A tyrosine on a loop of the target, a CDI immunity protein domain-containing protein from Myxococcaceae, meets a cluster of phenylalanines from the starting nanobody. The rest of the site spans helices, strands and loops, mixing hydrophobic and polar side chains.

Target sequence: MPRLSLVSDRDRLFPVQAFFNAINASEFVDTYRNLLNGIGYGFEGILSCEFPGSLDPWEERFDGVRFSIYEEEVIVDYSVFVRFALTWAQAHVKAWPEDKAELEAILKDLPGYLGL

Starting binder: QVQLVESGGGLVQAGGSLRLSCAASGLTSNINFTGWFRQAPGKEREFVAAIFANGGTDYADSVKGRFTISRDNSKNTQYLQMNSLKPEDTAVYYCAALRLSFSSGSPPSLYWGQGTQVTVSS

Modelled complex:
Amino acid sequence: MPRLSLVSDRDRLFPVQAFFNAINASEFVDTYRNLLNGIGYGFEGILSCEFPGSLDPWEERFDGVRFSIYEEEVIVDYSVFVRFALTWAQAHVKAWPEDKAELEAILKDLPGYLGL
Amino acid sequence: QVQLVESGGGLVQAGGSLRLSCAASGLTSNINFTGWFRQAPGKEREFVAAIFANGGTDYADSVKGRFTISRDNSKNTQYLQMNSLKPEDTAVYYCAALRLSFSSGSPPSLYWGQGTQVTVSS
Repeated sequence: MPRLSLVSDRDRLFPVQAFFNAINASEFVDTYRNLLNGIGYGFEGILSCEFPGSLDPWEERFDGVRFSIYEEEVIVDYSVFVRFALTWAQAHVKAWPEDKAELEAILKDLPGYLGL
Repeated sequence: QVQLVESGGGLVQAGGSLRLSCAASGLTSNINFTGWFRQAPGKEREFVAAIFANGGTDYADSVKGRFTISRDNSKNTQYLQMNSLKPEDTAVYYCAALRLSFSSGSPPSLYWGQGTQVTVSS
């Protein structure tokens, strides 16, 4: 069960935290719609989130979700990605309740979803 | 049309302080990442400090406890307070800003300033 908990070791999961910290409030819903459809984004060497299904044919395949910041990179299980996505969505809705309905629609089919 | 303008560099004695500023123009809001990188002669550019859209910060180990990044959104400006400066901090300091623009279909944009020299004499 250890891989289902978000480890507090900053160095291992920092790239995941950094990516979610970088999401602007004004683009939060649109960003989530893309991420939950497996569409990653970023600028390599600075900050990115990448999914296996969005790789070009010449790129090496990986399982999970790849997050990077500067020289640091981590590949996490989809379950870890979901846990982070739910955590940041809950914080966002607390500050912007008007986004709740749209975010719930994006998130409702995720494993372990219990509402925002 | 986005410009980043650094200021506040200069010559300072070891143990002294400087405050760098990075003012952005042509960009109203929604920066995902802003930060500072530095390059000393003969070395690769290295990360110094960053502040993310939600206010989270990060620092290189070599500057933790001495440098503080902050942001004034009303002025579209970020600051790097540099205390207890050492000769090893001597470098050109570059401001950087990243916009990922997920909602518009525009490509990501990475903006750099032209740099400001910091020289720490012993």

All structures and outcomes here are a structural model's predictions, plausible but untested by experiment. Numbering is sequential along each chain and follows no antibody scheme. Every mutation is in the binder and is made on the running best, initially the starting design.

## Round 1

Problem: F52, in CDR2, rests against target A18, N21, A22 and I69. How does F52V fare?

Solution: It scores far below the starting design and is dropped. The binder cannot be placed reliably, perhaps because valine is too short to span the helix and strand that the ring bridges.

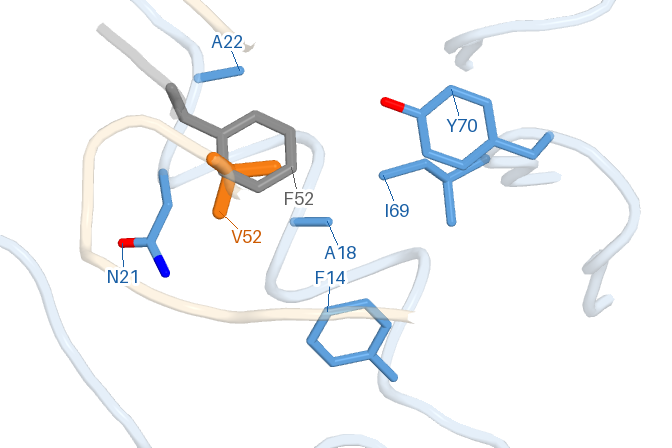
F52V near target A18, N21, A22 and I69, with the old side chain gray, the new one orange and target residues blue. Dashes in these pictures mark polar contacts in a single prediction; the text goes by what most predictions agree on, which may be fewer bonds.

## Round 2

Problem: A50, in CDR2, only grazes target Y70. What does A50I do?

Solution: The modelled interaction gets weaker, so alanine stays. Isoleucine merely brushes target I69 and Y70, though binder N30 gains contact with target E27. The contacts leave the loss unexplained.

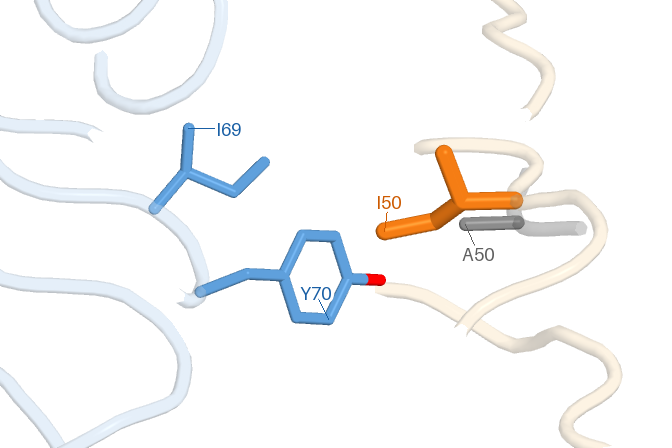
A50I beside target I69 and Y70.

## Round 3

Problem: S106, in CDR3, has no lasting contact with the target. What follows from S106E?

Solution: The mutation is predicted to be harmless but no improvement, and is not kept. Its new hydrogen bond to target Y41 uses the backbone, suggesting that the charge adds little.

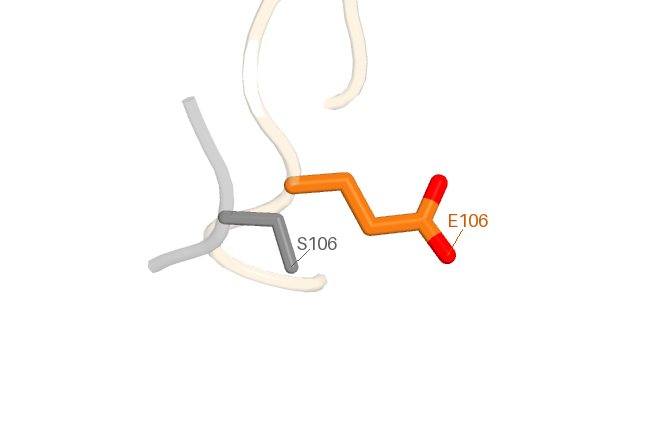
S106E, with no target residue close enough to draw.

## Round 4

Problem: S101, in CDR3, lightly touches target Y41. How does S101G compare?

Solution: It outperforms the running best in silico and is carried forward. Glycine still only skims Y41, but binder N30 and F102 gain packing against target E27 and I23 respectively, and binder N32 hydrogen-bonds to E27. A more flexible backbone may let the loops settle closer.

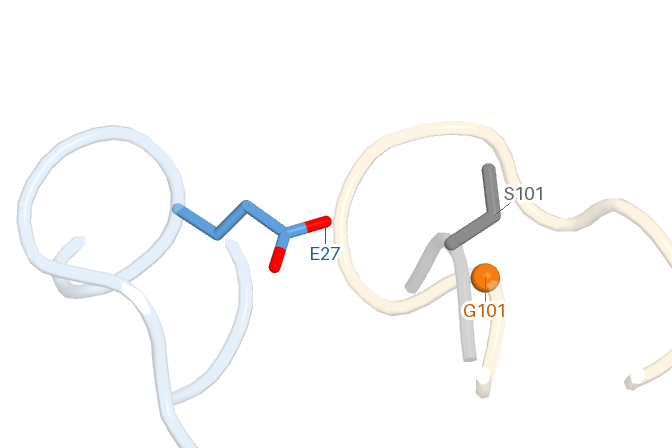
S101G near target E27.

## Round 5

Problem: N32, in CDR1, lies against target A22 and hydrogen-bonds to its backbone and to target E27. L110, in CDR3, contacts target F43 and I46. What do N32G and L110A do together?

Solution: The variant is a far poorer predicted binder and is discarded. G32 barely reaches A22, and A110 retains only F43. Lost hydrogen bonds and lost hydrophobic packing could both contribute.

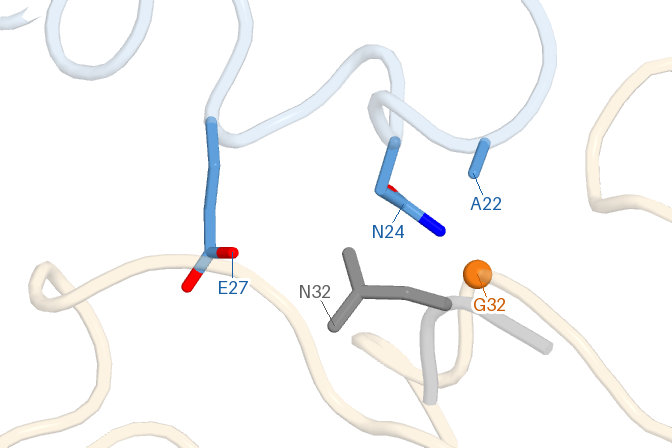
N32G with target A22, N24 and E27.

## Round 6

Problem: L100, in CDR3, sits against target G42, on a strand. What is the effect of L100I?

Solution: It is predicted to be very harmful, and leucine stays. Isoleucine contacts target L47 instead, while binder F33 and F37 lose target I46. Branching next to the backbone probably fits this spot poorly and disturbs nearby packing.

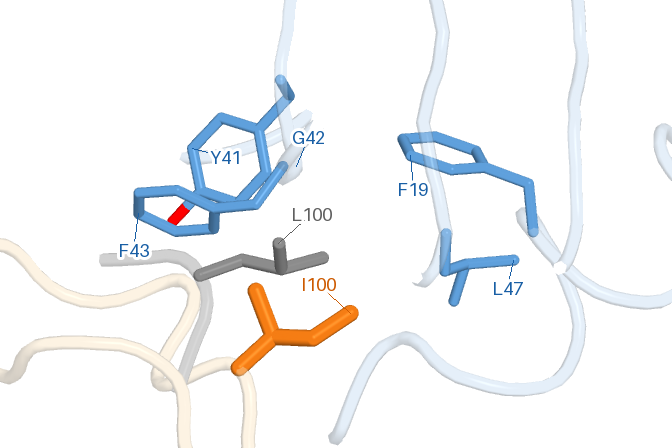
L100I among target F19, Y41, G42, F43 and L47.

## Round 7

Problem: Binder L110 covers target F43 and I46. How does L110P fare?

Solution: It underperforms in silico and is set aside. Proline leaves F43 and scarcely touches I46, and binder F37 loses I46 too. Its short ring likely lacks leucine's reach and may also constrain the backbone.

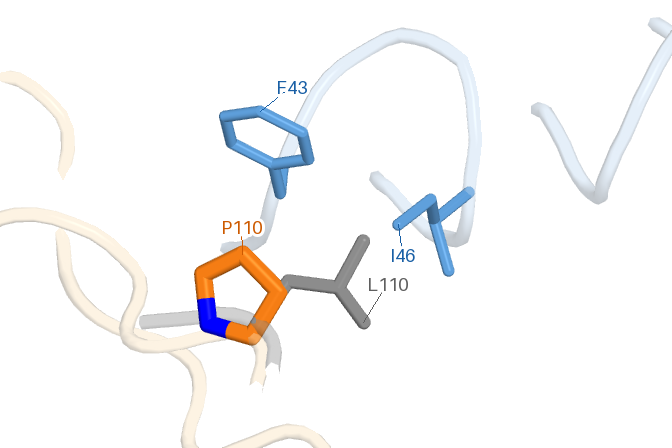
L110P beside target F43 and I46.

## Round 8

Problem: A53, in CDR2, nestles against target A22 and N24. What happens with A53I?

Solution: The variant scores below the running best, which stands. Isoleucine keeps both contacts, but target N21 loses its packing with binder F52 and its backbone hydrogen bond with binder N54. New contacts appear elsewhere, yet the added bulk seems to lever CDR2 away from the helix.

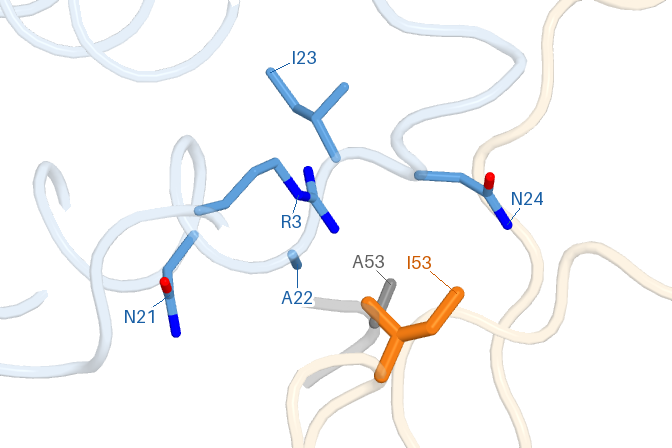
A53I near target N21, A22 and N24.

## Round 9

Problem: Binder F52 contacts target A18, N21, A22 and I69. Binder N54 touches target M1, R3 and N21, and hydrogen-bonds to N21. What comes of F52W with N54P?

Solution: The modelled interaction gets much weaker, and neither is kept. No dependable binding arrangement emerges. Tryptophan may be too large, and proline lacks both asparagine's side-chain amide and a backbone NH, but their effects cannot be separated.

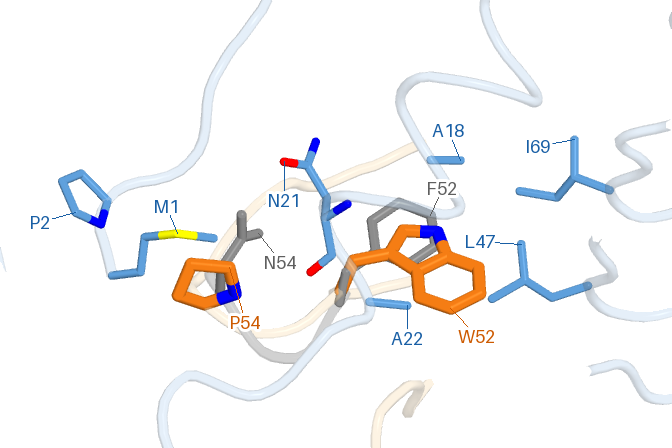
F52W and N54P laid onto the earlier design's pose, near target A18, N21, A22 and I69.

## Round 10

Problem: Binder F52 bridges target A18, N21, A22 and I69, while binder A53 meets target A22 and N24. How does F52W fare with A53P?

Solution: This pair scores far below the running best and is dropped. W52 lies against target L47 and I69, P53 makes no stable contact, and binder N54 loses its hydrogen bonds to N21. Together the mutations appear to pull CDR2 off the helix.

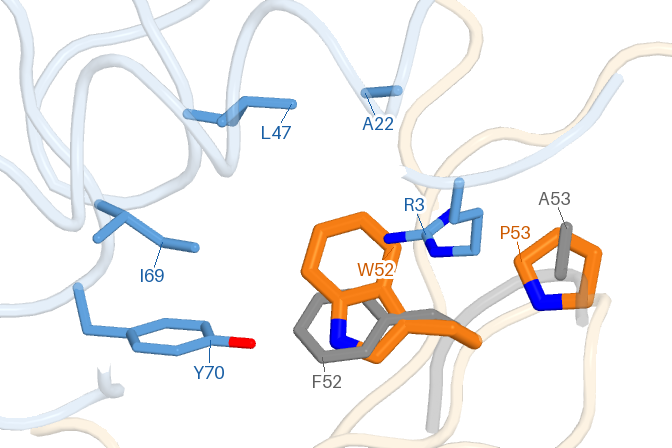
F52W and A53P near target A22, L47, I69 and Y70, with the old binder laid onto the new pose.

## Round 11

Problem: F52S puts a small polar side chain where the ring meets target A18, N21, A22 and I69. What is the result?

Solution: It makes a much poorer predicted binder, so F52 remains. The model finds no convincing placement for the nanobody. Taken with the valine and tryptophan variants, this suggests a hydrophobic space sized for phenylalanine.

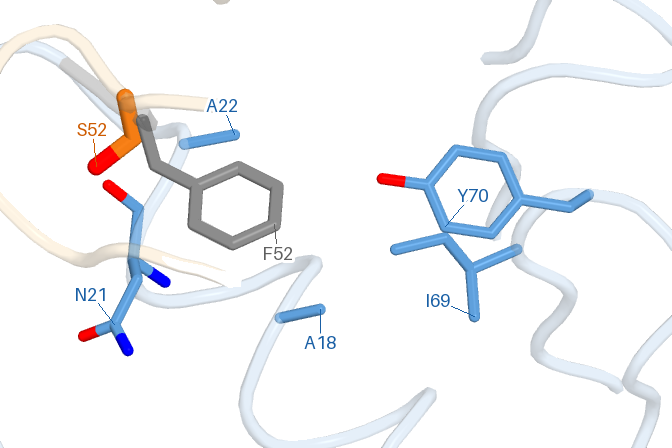
F52S laid onto the earlier design's pose, near target A18, N21, A22 and I69.

## Round 12

Problem: G56, in CDR2, makes glancing contact with target R3 and N21. What does G56A do?

Solution: The mutation is predicted to be helpful and joins S101G in the running best. Alanine now packs against N21, its methyl group probably filling a small gap beside the helix.

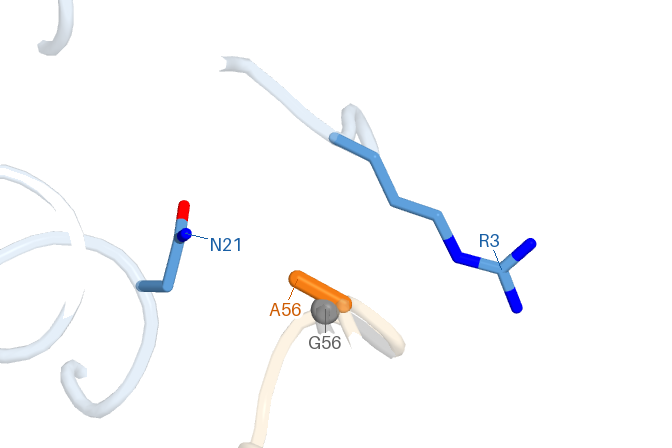
G56A beside target R3 and N21.

## Round 13

Problem: N30, in CDR1, hydrogen-bonds to target S26 and touches E27. L98, in CDR3, contacts target F43, I46 and L47. How do N30H and L98V fare together?

Solution: They underperform by a wide margin in silico and are discarded. Histidine preserves the old contacts, but valine keeps only I46, and the binder shifts. Lost hydrophobic packing is a plausible cause, though this round isolates neither mutation.

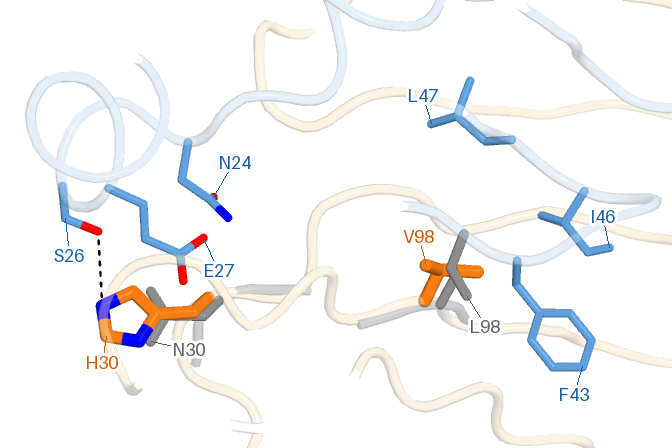
N30H and L98V with target S26, E27, F43, I46 and L47.

## Round 14

Problem: The backbone of G55, in CDR2, hydrogen-bonds to target R3, and binder G101 grazes target Y41. What follows from G55R with G101S?

Solution: The modelled interaction gets far weaker, and both glycines stay. R55 has no lasting contact, S101 still grazes Y41, and binder N32 and S103 lose contacts with target E27. Undoing round 4 probably costs something, and arginine may also be repelled by R3.

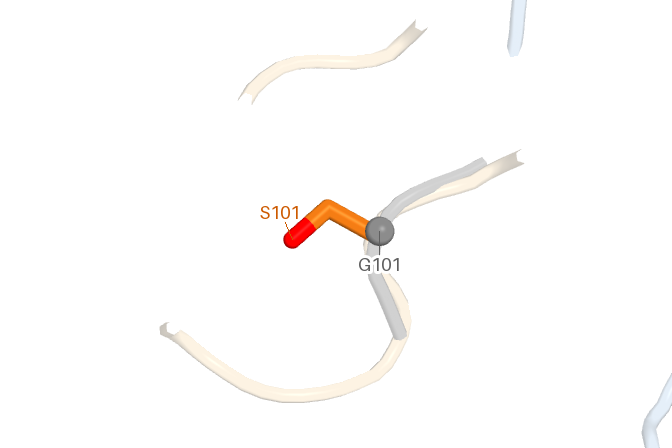
G101S, with no target residue near enough to show.

## Round 15

Problem: Binder S106 has no steady partner on the target. How does S106L compare?

Solution: It scores about level with the running best and is not adopted. Leucine finds no partner either. Since glutamate also changes little, this side chain probably faces solvent.

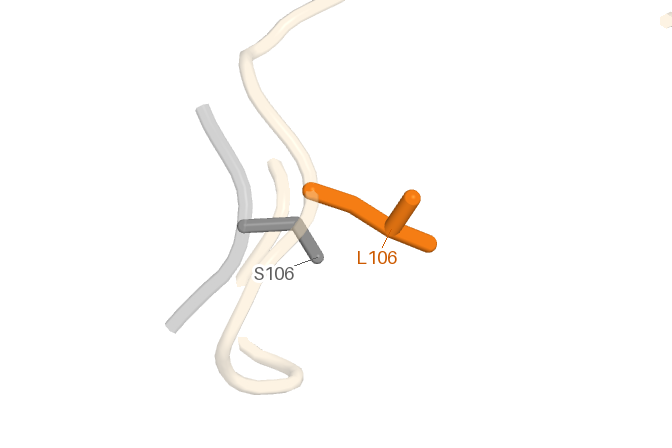
S106L, with no target residue within drawing range.

## Round 16

Problem: Binder N32 hydrogen-bonds to target A22 and E27, and binder L110 rests on target F43 and I46. What do N32S and L110D do?

Solution: Together they are predicted to be very harmful, and neither is retained. Serine touches A22 without the hydrogen bonds, aspartate only brushes target M1, and the binder moves. A charge likely suits the hydrophobic patch poorly, though the shorter serine may share the blame.

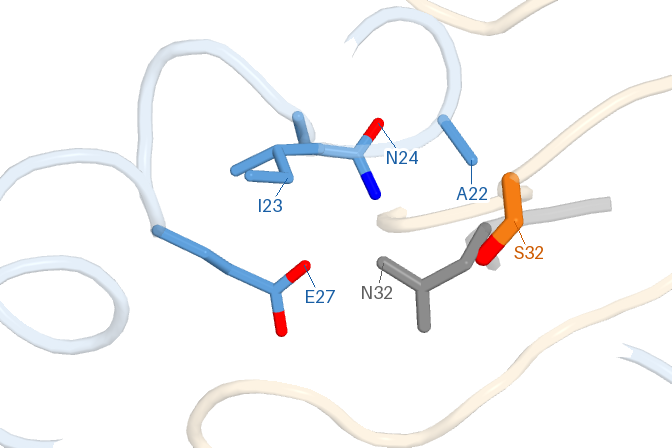
N32S near target A22, I23, N24 and E27.

## Round 17

Problem: Binder L98 reaches target F43, I46 and L47. What does L98V do alone?

Solution: It scores below the running best, so leucine stays. Valine again holds only I46, apparently too short to cover the patch. The loss is smaller than in round 13, suggesting that N30H adds to the damage in that pair.

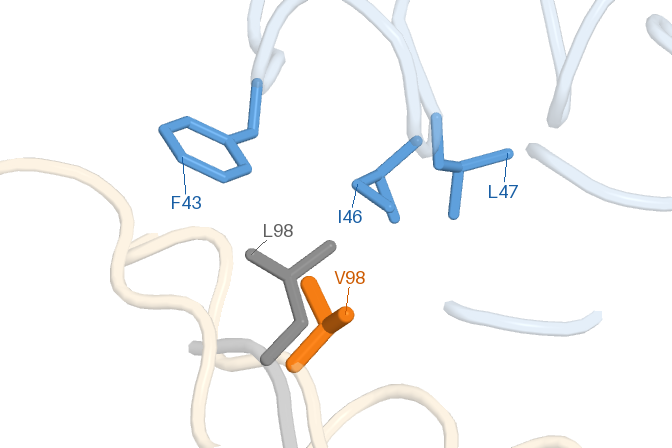
L98V beside target F43, I46 and L47.

## Round 18

Problem: F33, in CDR1, contacts target I46 and Y70. F102, in CDR3, lies against target F19, I23, E27, T31 and Y41, with a backbone hydrogen bond to Y41. How do F33M and F102L fare?

Solution: The variant is a better predicted binder and becomes the running best. M33 keeps Y70 but not I46, while L102 gives up F19 and the hydrogen bond. These contacts do not explain the gain, and neither mutation can be credited alone.

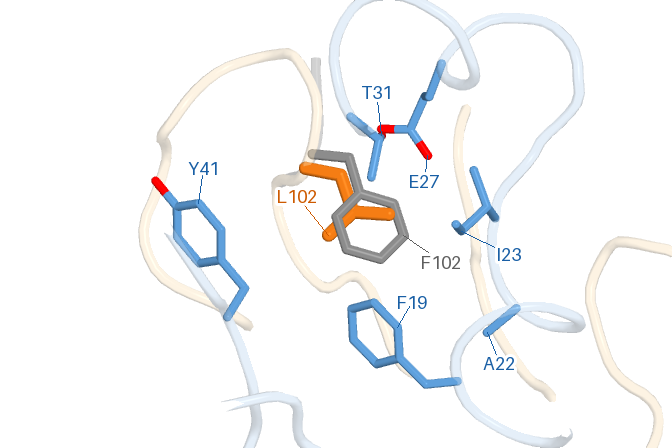
F102L among target F19, I23, E27, T31 and Y41.

## What the target wants

The overall best design carries F33M, G56A, S101G and F102L. It scores far above the start, with a confidently predicted interface.

Final binder: QVQLVESGGGLVQAGGSLRLSCAASGLTSNINMTGWFRQAPGKEREFVAAIFANGATDYADSVKGRFTISRDNSKNTQYLQMNSLKPEDTAVYYCAALRLGLSSGSPPSLYWGQGTQVTVSS

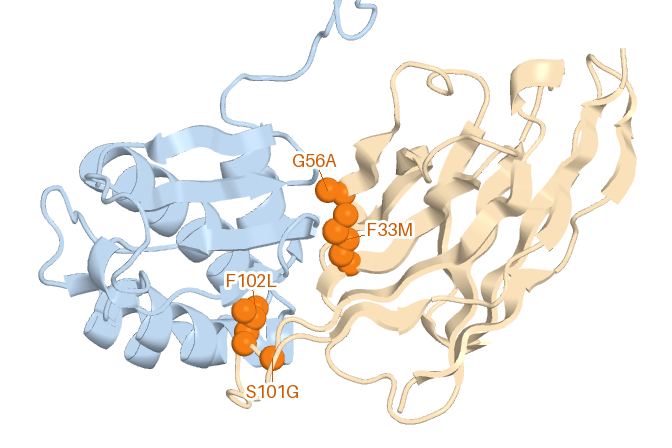
The final complex, with the target pale blue, the binder pale orange and side chains that differ from the start as orange spheres.

Along the target helix bearing A18, N21 and A22, the predictions favor a closely fitted CDR2, with phenylalanine at binder position 52 and alanines at 53 and 56. Binder N54 and N32 supply hydrogen bonds to target N21, A22 and E27, although neither is tested alone.

Over target G42, F43, I46 and L47, they favor leucines at binder positions 98, 100 and 110. Glycine is preferred to serine at binder 101. Methionine at 33, against target Y70, and leucine at 102, against target I23 and Y41, are favored as a pair. Binder position 106 accepts a charged or hydrophobic side chain without benefit.

The predictions argue against replacing binder F52, adding bulk at 53, or exchanging the leucines at 98, 100 and 110 for shorter, beta-branched or, probably, charged residues.